# Tuning an antibody against a RelE/ParE family toxin

An arginine flanked by lysines sits in the middle of a largely helical site on our target, a type II toxin-antitoxin system RelE/ParE family toxin from Ekhidna sp. We start with an antibody Fv and try substitutions, each mutant built on the current lead, the best design so far. Every structure and binding change here is computed, not measured.

Target: MNNYEVEATEAFMNKLLIIIDRIKEDRPTVAKKLRKEILQIVKSLRKMPFRYRQSIYFEDENTRDLIFKGFTIIYEIQNEKVVVFSIVKHQSIP

Starting Fv: VH: EVQLVESGGGLVQPGGSLRLSCAASGFNLRDYGMHWVRQAPGKGLEWVAYIALGEDSIYYADSVKGRFTISADTSKNTAYLQMNSLRAEDTAVYYCAREIDPEEQPAGLGDFFAYWGQGTLVTVSS VL: DIQMTQSPSSLSASVGDRVTITCRASQSIYNFLAWYQQKPGKAPKLLIYSASSLQSGVPSRFSGSRSGTDFTLTISSLQPEDFATYYCQQSFSFPLTFGQGTKVEIK

Here is the predicted structure of the unmutated complex.
């Protein structure tokens, strides 16, 4: 069972922090919990990253969508590396 | 004034148990995440556990998972660390620590330890 | 898990010296890094959070910076009260991890 190297790009982090900052304005506890949960689920992609479905945003079988709490986390699998490059809201319905 | 006071340390044999307490004042424990961090004699810092009642969140270091339980009692404004099946490598000064205020951080809301107690020594020895 | 590697393990310096301590993360942690100072028999004290933000009450001779996964704590002019052990800590993901520490000693 091989572990993949998981990388969160600066682009992903910038989008995530914008989302977190907006939630923090009214609900700082919710924002803090969400940041932790999203980063932990990103870390979980080190194992079996092909278990999530092929992305609806890209015609590439190596690009996958992870849906979590109304967010879609988009990542690409490159050999033994997972690159998490985007997160979007309102794409939680399959 | 934020203040944290640990208690409950002592000498215990391997396989034994201890419960550490972290009495908090100057803030409501319901509103902040609390951590336990330990330091073996002459060694560095090791994060142990986290609880945040407002988040309904608990996390543990792998080295203590299944043996230690973190909890809190809001009526006493006190966090606890129940330590079971103690081993010699658990010998350390145990600190409780409170996170930095969220408004002092622009975004991200990292877990940074702004307030620390004085520590309580746990010695596990036959 | 994210490993934090500090260098050097120890250094000797004189009052007035510029001191630089580095910490490398085993993966990208963005700016989720803190620096702590610890004197013998005392709890750690937060110096820098979010890689470069100075904690309230900490002298301006302390500064932090980030270049990729490399983080630096700088003391611009070492003072007698700065002889201590310094630790970095990441808060990007659990488990939270510290560097092994850097002891700053008087020369």
């Amino acid at each position: 069972m091989n572990n993949y190297e998981v990388e969160a790009t600066e682009a992903f982090m910038n989008k995530l922090l914008i989302i977190i900052d907006r939630i923090k304005e009214d609900r700082p506890t919710v924002a803090k919990k969400l940041r932790k949960e999203i980063l932990q689920i990103v870390k979980s992609l080190r194992k079996m990253p092909f278990r999530y479905r092929q992305s609806i945003y890209f015609e590439d079988e190596n690009t996958r969508d992870l849906i979590f709490k109304g967010f879609t986390i988009i990542y690409e699998i490159q050999n033994e590396k997972v690159v998490v490059f985007s997160i979007v809201k309102h794409q939680s319905i399959p | 004034e934020v203040q944290l006071v640990e208690s409950g340390g002592g000498l215990v044999q391997p396989g034994g148990s201890l419960r550490l307490s972290c009495a908090a004042s100057g803030f409501n424990l319901r509103d902040y995440g609390m951590h336990w961090v330990r330091q073996a004699p002459g060694k560095g810092l090791e994060w142990v556990a986290y609880i945040a009642l407002g988040e309904d969140s608990i996390y543990y270091a792998d080295s203590v998972k299944g043996r230690f339980t973190i909890s809190a009692d809001t009526s006493k404004n006190t966090a606890y660390l129940q330590m079971n099946s103690l081993r010699a490598e658990d010998t350390a000064v145990y600190y409780c620590a409170r996170e930095i205020d969220p408004e002092e951080q622009p975004a991200g809301l990292g877990d940074f330890f702004a307030y620390w107690g004085q520590g309580t020594l746990v010695t596990v020895s036959s | 898990d994210i490993q934090m590697t500090q260098s050097p393990s120890s250094l000797s310096a004189s009052v007035g010296d510029r001191v630089t301590i580095t910490c490398r993360a085993s993966q990208s942690i963005y700016n989720f890094l803190a620096w702590y100072q610890q004197k013998p028999g005392k709890a750690p004290k937060l110096l820098i959070y979010s890689a470069s933000s100075l904690q309230s009450g900490v002298p301006s001779r302390f500064s932090g910076s980030r270049s990729g996964t490399d983080f630096t704590l700088t003391i611009s002019s070492l003072q007698p009260e700065d002889f201590a052990t310094y630790y970095c800590q990441q808060s990007f993901s659990f488990p939270l991890t510290f560097g092994q520490g850097t002891k700053v000693e008087i020369k």

Antibody residues carry VH or VL and are numbered sequentially along each chain, without an antibody numbering scheme. Residues with no chain label, such as that arginine, R35, belong to the target.

1. VH D111->H + VL F32->K. In CDR-H3, VH D111 forms salt bridges with R35 and K36, while VL F32 in CDR-L1 rests against R35. With both substitutions, predicted affinity falls sharply, and no reliable binding geometry emerges. Removing an acid and adding a lysine beside basic residues probably spoils the charge match, though the two effects can't be separated here.

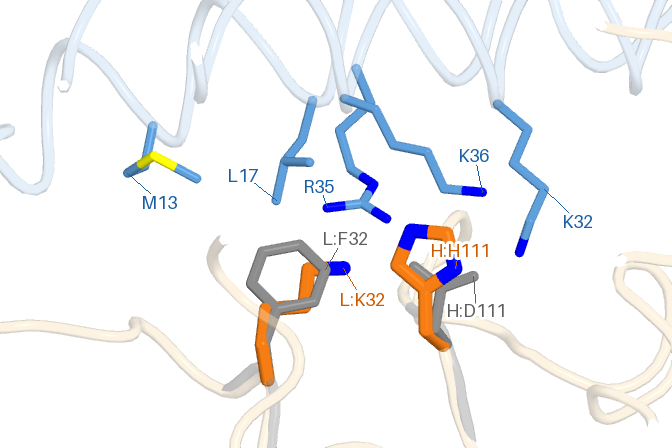
VH D111->H + VL F32->K overlaid on the lead's pose near R35 and K36, with old side chains gray, new ones orange and target residues blue. The close-ups each come from a single predicted structure, whose polar contacts are dashed; the text follows the consensus of the predictions, so the two can differ.

2. VH P106->L + VL S93->L. VH P106 only grazes D21 and K24, and VL S93 in CDR-L3 brushes Q40 and K43. Bottom line: predicted binding is about the same, so the lead stays. VH L106 remains peripheral, while VL L93 settles against L39 and K43. That gain may be offset by lost backbone hydrogen bonds from VH P102 to K24 and VL S91 to R35.

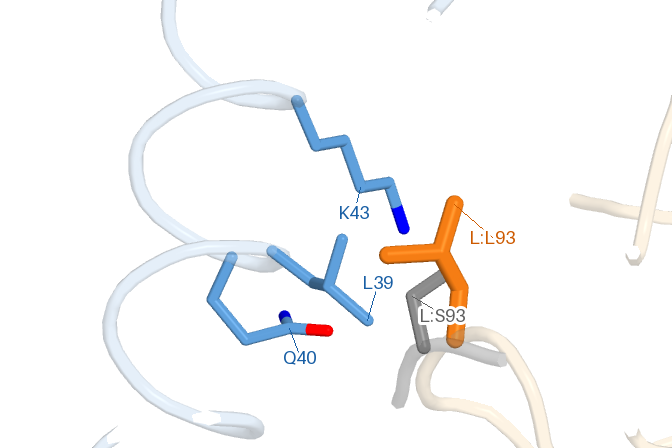
VL S93->L beside L39, Q40 and K43.

3. VH E99->D + VL F92->I. VH E99 in CDR-H3 pairs with the charge of K32, and VL F92 lies on M13 and L39. There is reason to expect much weaker binding, and the complex cannot be modelled with confidence. The shorter acid might struggle to reach, or branched isoleucine might cover the hydrophobic patch less well than a ring.

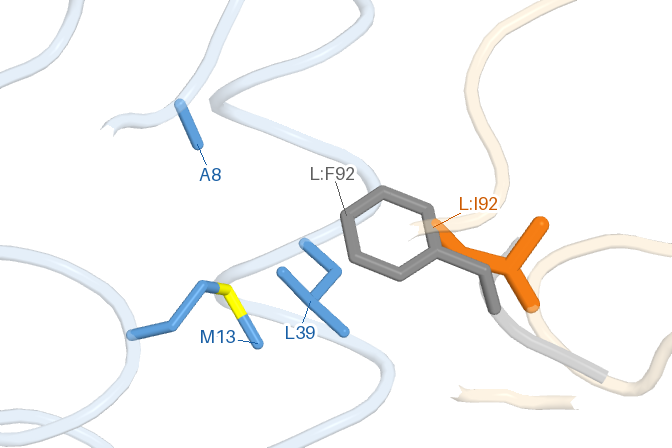
VL F92->I near A8, M13 and L39.

4. VL Y30->F + VL S93->K. VL Y30 in CDR-L1 covers E10, M13 and L17 and hydrogen-bonds to N14; VL S93 skims Q40 and K43. Once both are introduced, the predicted interaction weakens greatly, leaving no dependable pose. Phenylalanine lacks the hydrogen-bonding hydroxyl, and lysine brings positive charge near K43. Either could be responsible.

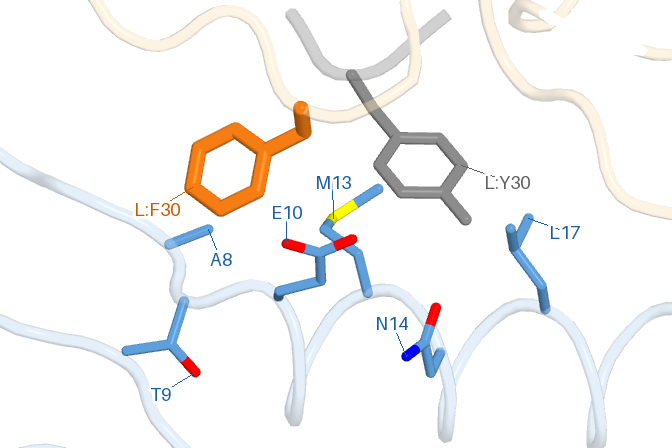
VL Y30->F near E10, M13, N14 and L17.

5. VH L109->H + VL S91->P. VH L109 nestles among K24, A31 and K32, and both old residues hydrogen-bond to R35 through their backbones. This mutant's modelled interface is far worse than the current lead's, and its placement is uncertain. Histidine may be too polar for the leucine's niche, and proline may distort CDR-L3.

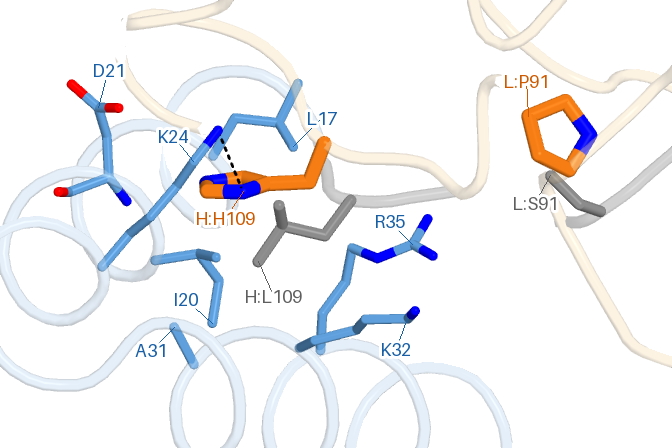
VH L109->H + VL S91->P around K24, A31, K32 and R35.

6. VH P102->Y. This CDR-H3 proline makes a backbone hydrogen bond to K24. Relative to the current lead, the mutant is predicted to be a roughly equivalent binder, and it is not kept. Tyrosine retains the bond and adds packing on P28 and T29. There seems to be room for a ring, but the extra contact brings no clear benefit here.

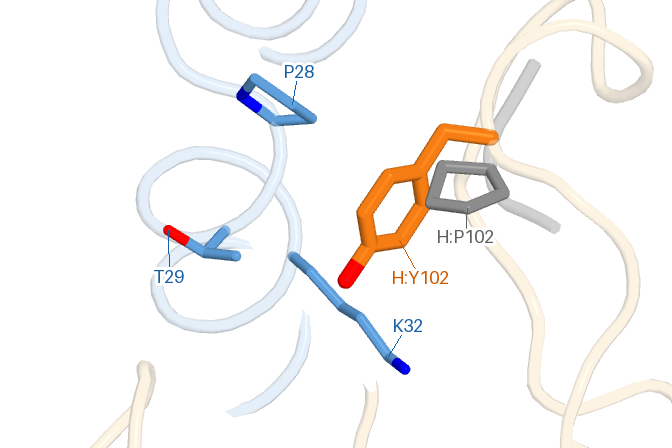
VH P102->Y beside P28, T29 and K32.

7. VH D111->F. This time the aspartate bridging R35 and K36 changes alone. With phenylalanine there, predicted affinity drops steeply, and no convincing complex forms in the model. Together with mutant 1, this suggests that these basic residues need a compact, negatively charged partner.

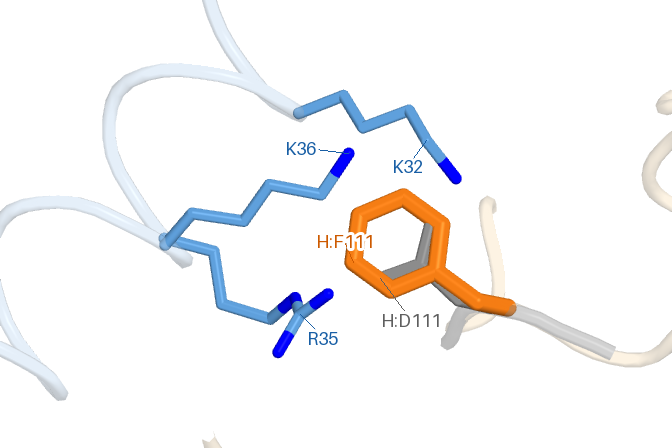
VH D111->F overlaid on the lead's pose near K32, R35 and K36.

8. VH Y59->L. The tyrosine, in CDR-H2, leans on Q40. The upshot is poorer predicted binding. Leucine keeps no consistent contact with the target, and VL F94 loses its backbone hydrogen bond to Q40. The longer, flat tyrosine probably spans a gap that leucine cannot.

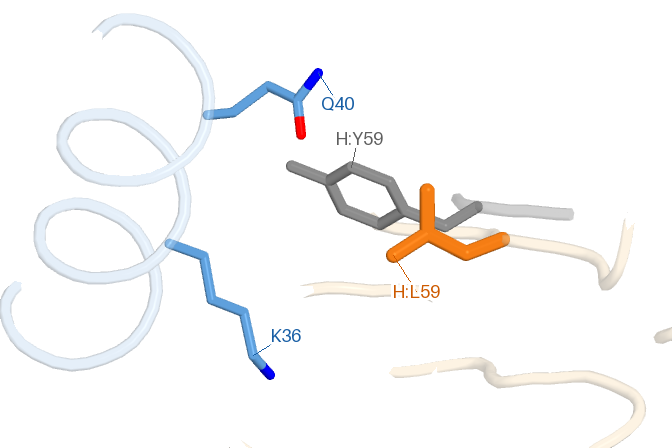
VH Y59->L near K36 and Q40.

9. VH G54->S + VL S28->A. Both sit at the rim, VH G54 just reaching T29 and VL S28 just reaching A8. We can expect weaker binding from this pair. VH S54 now packs on T29, while VL A28 has no lasting contact. VL Y30 gains a hydrogen bond to the A8 backbone but loses N14 and L17, and VH P102 loses its bond to K24. Small rim changes may thus unsettle more useful contacts elsewhere.

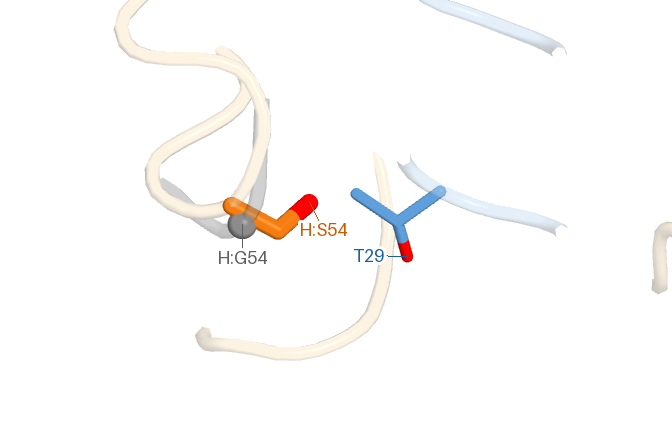
VH G54->S beside T29.

10. VH Y59->M + VL F92->V. The old rings contact Q40 and the M13/L39 patch, respectively. Once they are replaced, the computed interaction is far weaker, with no trustworthy pose. Both positions have now fared badly twice with aliphatic side chains, hinting that ring shape matters, although VL F92 has not been changed alone.

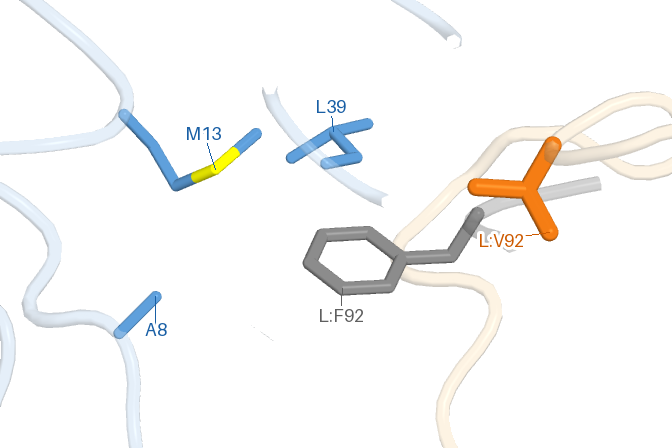
VL F92->V near A8, M13 and L39.

11. VH L109->Q + VL Y30->K. The leucine sits against K24, A31 and K32, and the tyrosine spans E10, M13, N14 and L17. The predicted interface is much poorer than the current lead's, and the model finds no clear way to dock the mutant. Both substitutions put polar groups where hydrophobic packing used to be, a plausible shared cause.

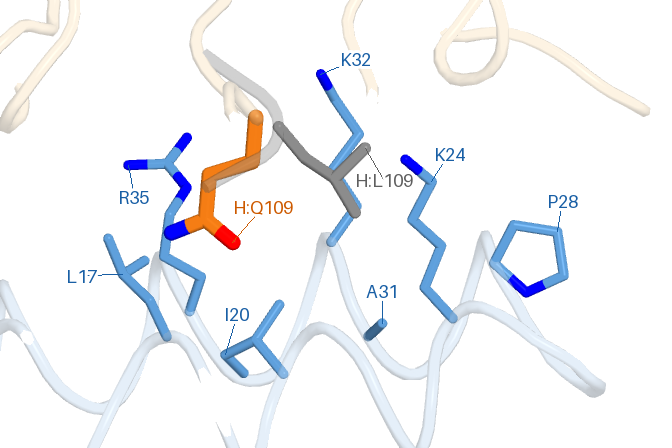
VH L109->Q overlaid on the lead's pose among I20, K24, A31, K32 and R35.

12. VH G54->F + VL F94->P. VH G54 lies at the edge of T29. VL F94 packs on K36 and Q40, and its backbone hydrogen-bonds to Q40 and K43. Compared with the current lead, this is a far poorer binder in the model, with no settled orientation. Proline removes a backbone NH and restricts the loop, while a bulky ring may not fit in place of glycine.

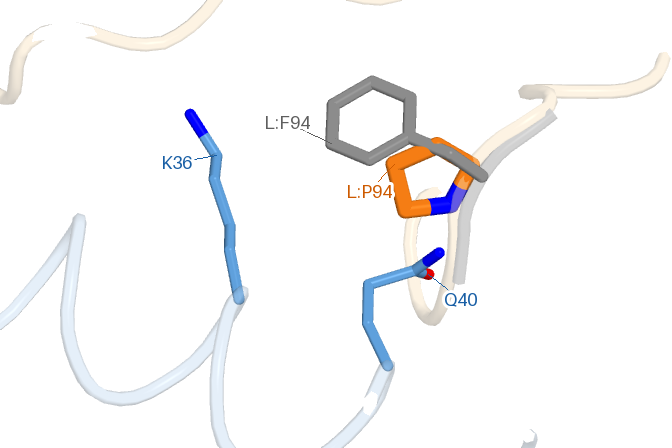
VL F94->P overlaid on the lead's pose near K36 and Q40.

13. VH Y50->G. This CDR-H2 tyrosine both packs against K36 and hydrogen-bonds to it. With glycine in its place, affinity will probably decrease a great deal, and no credible pose remains. Removing the side chain likely leaves a cavity and takes away support for K36.

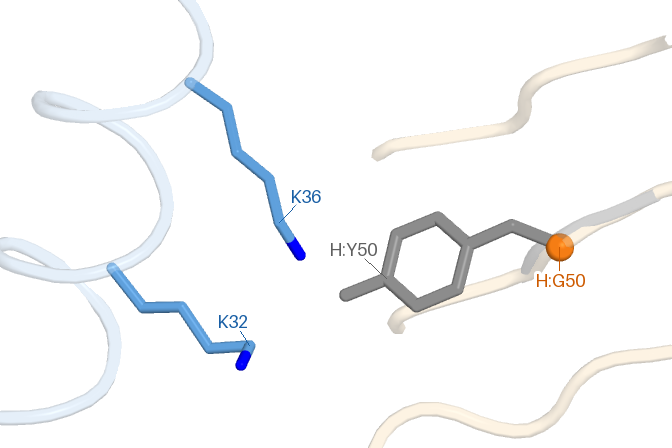
VH Y50->G overlaid on the lead's pose near K32 and K36.

14. VL S93->F + VL F94->S. The serine has only glancing contact with Q40 and K43, while the phenylalanine engages K36, Q40 and K43. The bottom line is improved predicted binding, and this becomes the current lead. VL F93 packs on L39 and K43, and VL S94 keeps only the backbone bond to K43. The ring may be more useful against hydrophobic L39. Leucine reached the same residues in mutant 2 without a net gain, so ring size or the accompanying substitutions may matter.

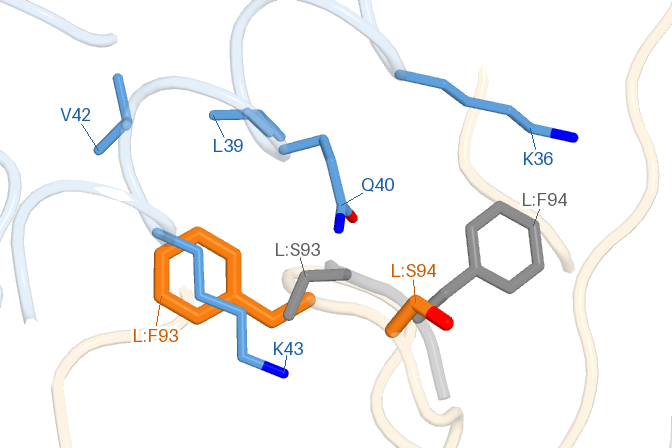
VL S93->F + VL F94->S beside K36, L39, Q40, V42 and K43.

15. VH P106->K + VL F93->S. The proline lightly contacts D21 and K24, and the new phenylalanine rests on L39 and K43. There is reason to expect weaker binding, so the lead holds. VH K106 stays marginal, and VL S93 merely brushes K43. Lost packing on L39 is the likeliest cause.

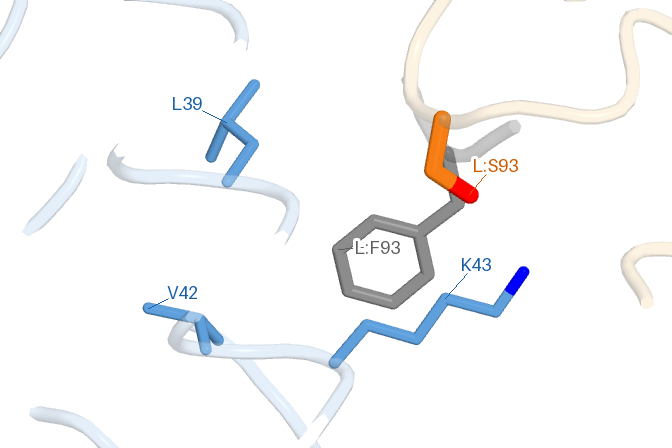
VL F93->S near L39, V42 and K43.

16. VH P106->K. The same proline near D21 and K24 now changes alone. Once lysine is introduced, the predicted interaction strengthens, and this mutant takes over as the current lead. Its contacts remain faint and don't explain the gain, though attraction to D21 or a more flexible loop could contribute. Mutant 15 differs only by having serine at VL 93, which ties that loss to removing the phenylalanine.

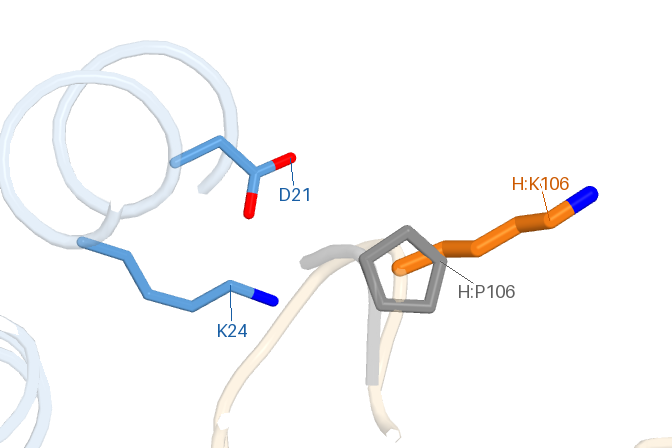
VH P106->K beside D21 and K24.

17. VH E99->D + VH P102->Y. The glutamate packs on K32 and forms a salt bridge with it, and the proline's backbone bonds to K24. The computed interface is better than the current lead's, and both substitutions are kept. VH D99 preserves the salt bridge, and VH Y102 trades the K24 bond for packing on P28 and T29, while VH L109 loses contact with I20. Tyrosine alone was neutral earlier, so the gain may come from aspartate, the pairing or the altered background. Aspartate's fit here also points toward VL F92->I as the problem in mutant 3.

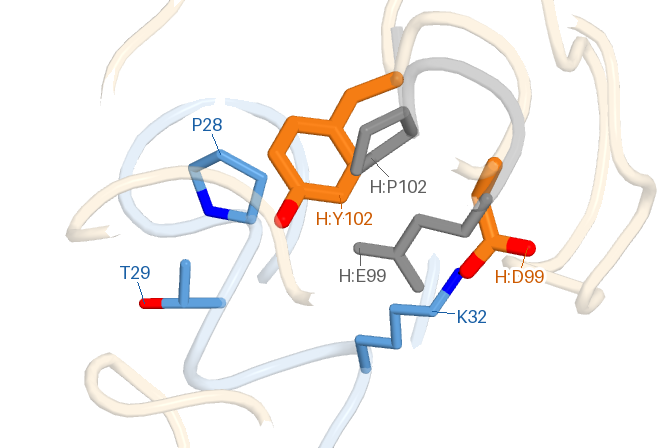
VH E99->D + VH P102->Y beside P28, T29 and K32.

Mutant 17 is the best design overall, with a confidently modelled interface and far better predicted binding than the start. It carries VH E99->D + VH P102->Y + VH P106->K + VL S93->F + VL F94->S.

Final Fv: VH: EVQLVESGGGLVQPGGSLRLSCAASGFNLRDYGMHWVRQAPGKGLEWVAYIALGEDSIYYADSVKGRFTISADTSKNTAYLQMNSLRAEDTAVYYCARDIDYEEQKAGLGDFFAYWGQGTLVTVSS VL: DIQMTQSPSSLSASVGDRVTITCRASQSIYNFLAWYQQKPGKAPKLLIYSASSLQSGVPSRFSGSRSGTDFTLTISSLQPEDFATYYCQQSFFSPLTFGQGTKVEIK

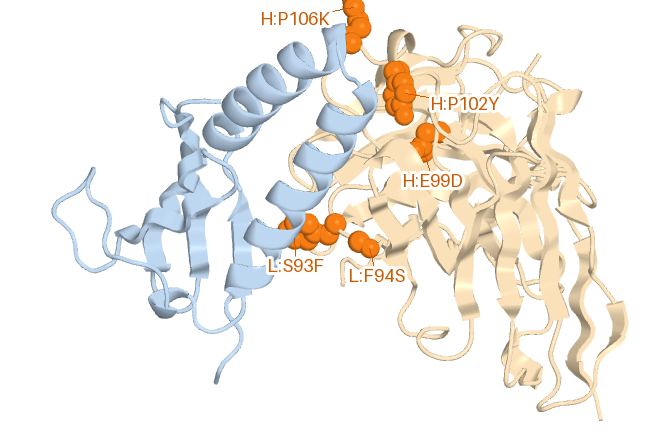
The final complex, with the target pale blue, the antibody pale orange and side chains that differ from the start as orange spheres.

So what does this target want? The predictions favor acids facing its basic cluster: VH D111 against K32, R35 and K36, and VH D99 against K32, with VH Y50 supporting K36. VH E55, VL D1 and VL R66 add salt bridges to K36, K43 and E10, respectively, but are untested.

They also favor aromatic side chains over the hydrophobic strip of M13, L17, L39 and V42, supplied by VL Y30, VL F32, VL F92 and VL F93, plus hydrophobic VH L109 beside A31. Of these, only VL F93 has its contribution isolated. Tyrosine is preferred to leucine at VH 59, although its Q40 contact does not feature in the final model. The rim accommodates VH Y102 and benefits from VH K106.

The models argue against removing the charge at VH 111 or the ring at VH 50. With less certainty, since these come from paired substitutions, they also discourage shrinking VL F92, putting polar residues at VH 109, placing lysine at VL 30, VL 32 or VL 93, and introducing proline at VL 91 or VL 94.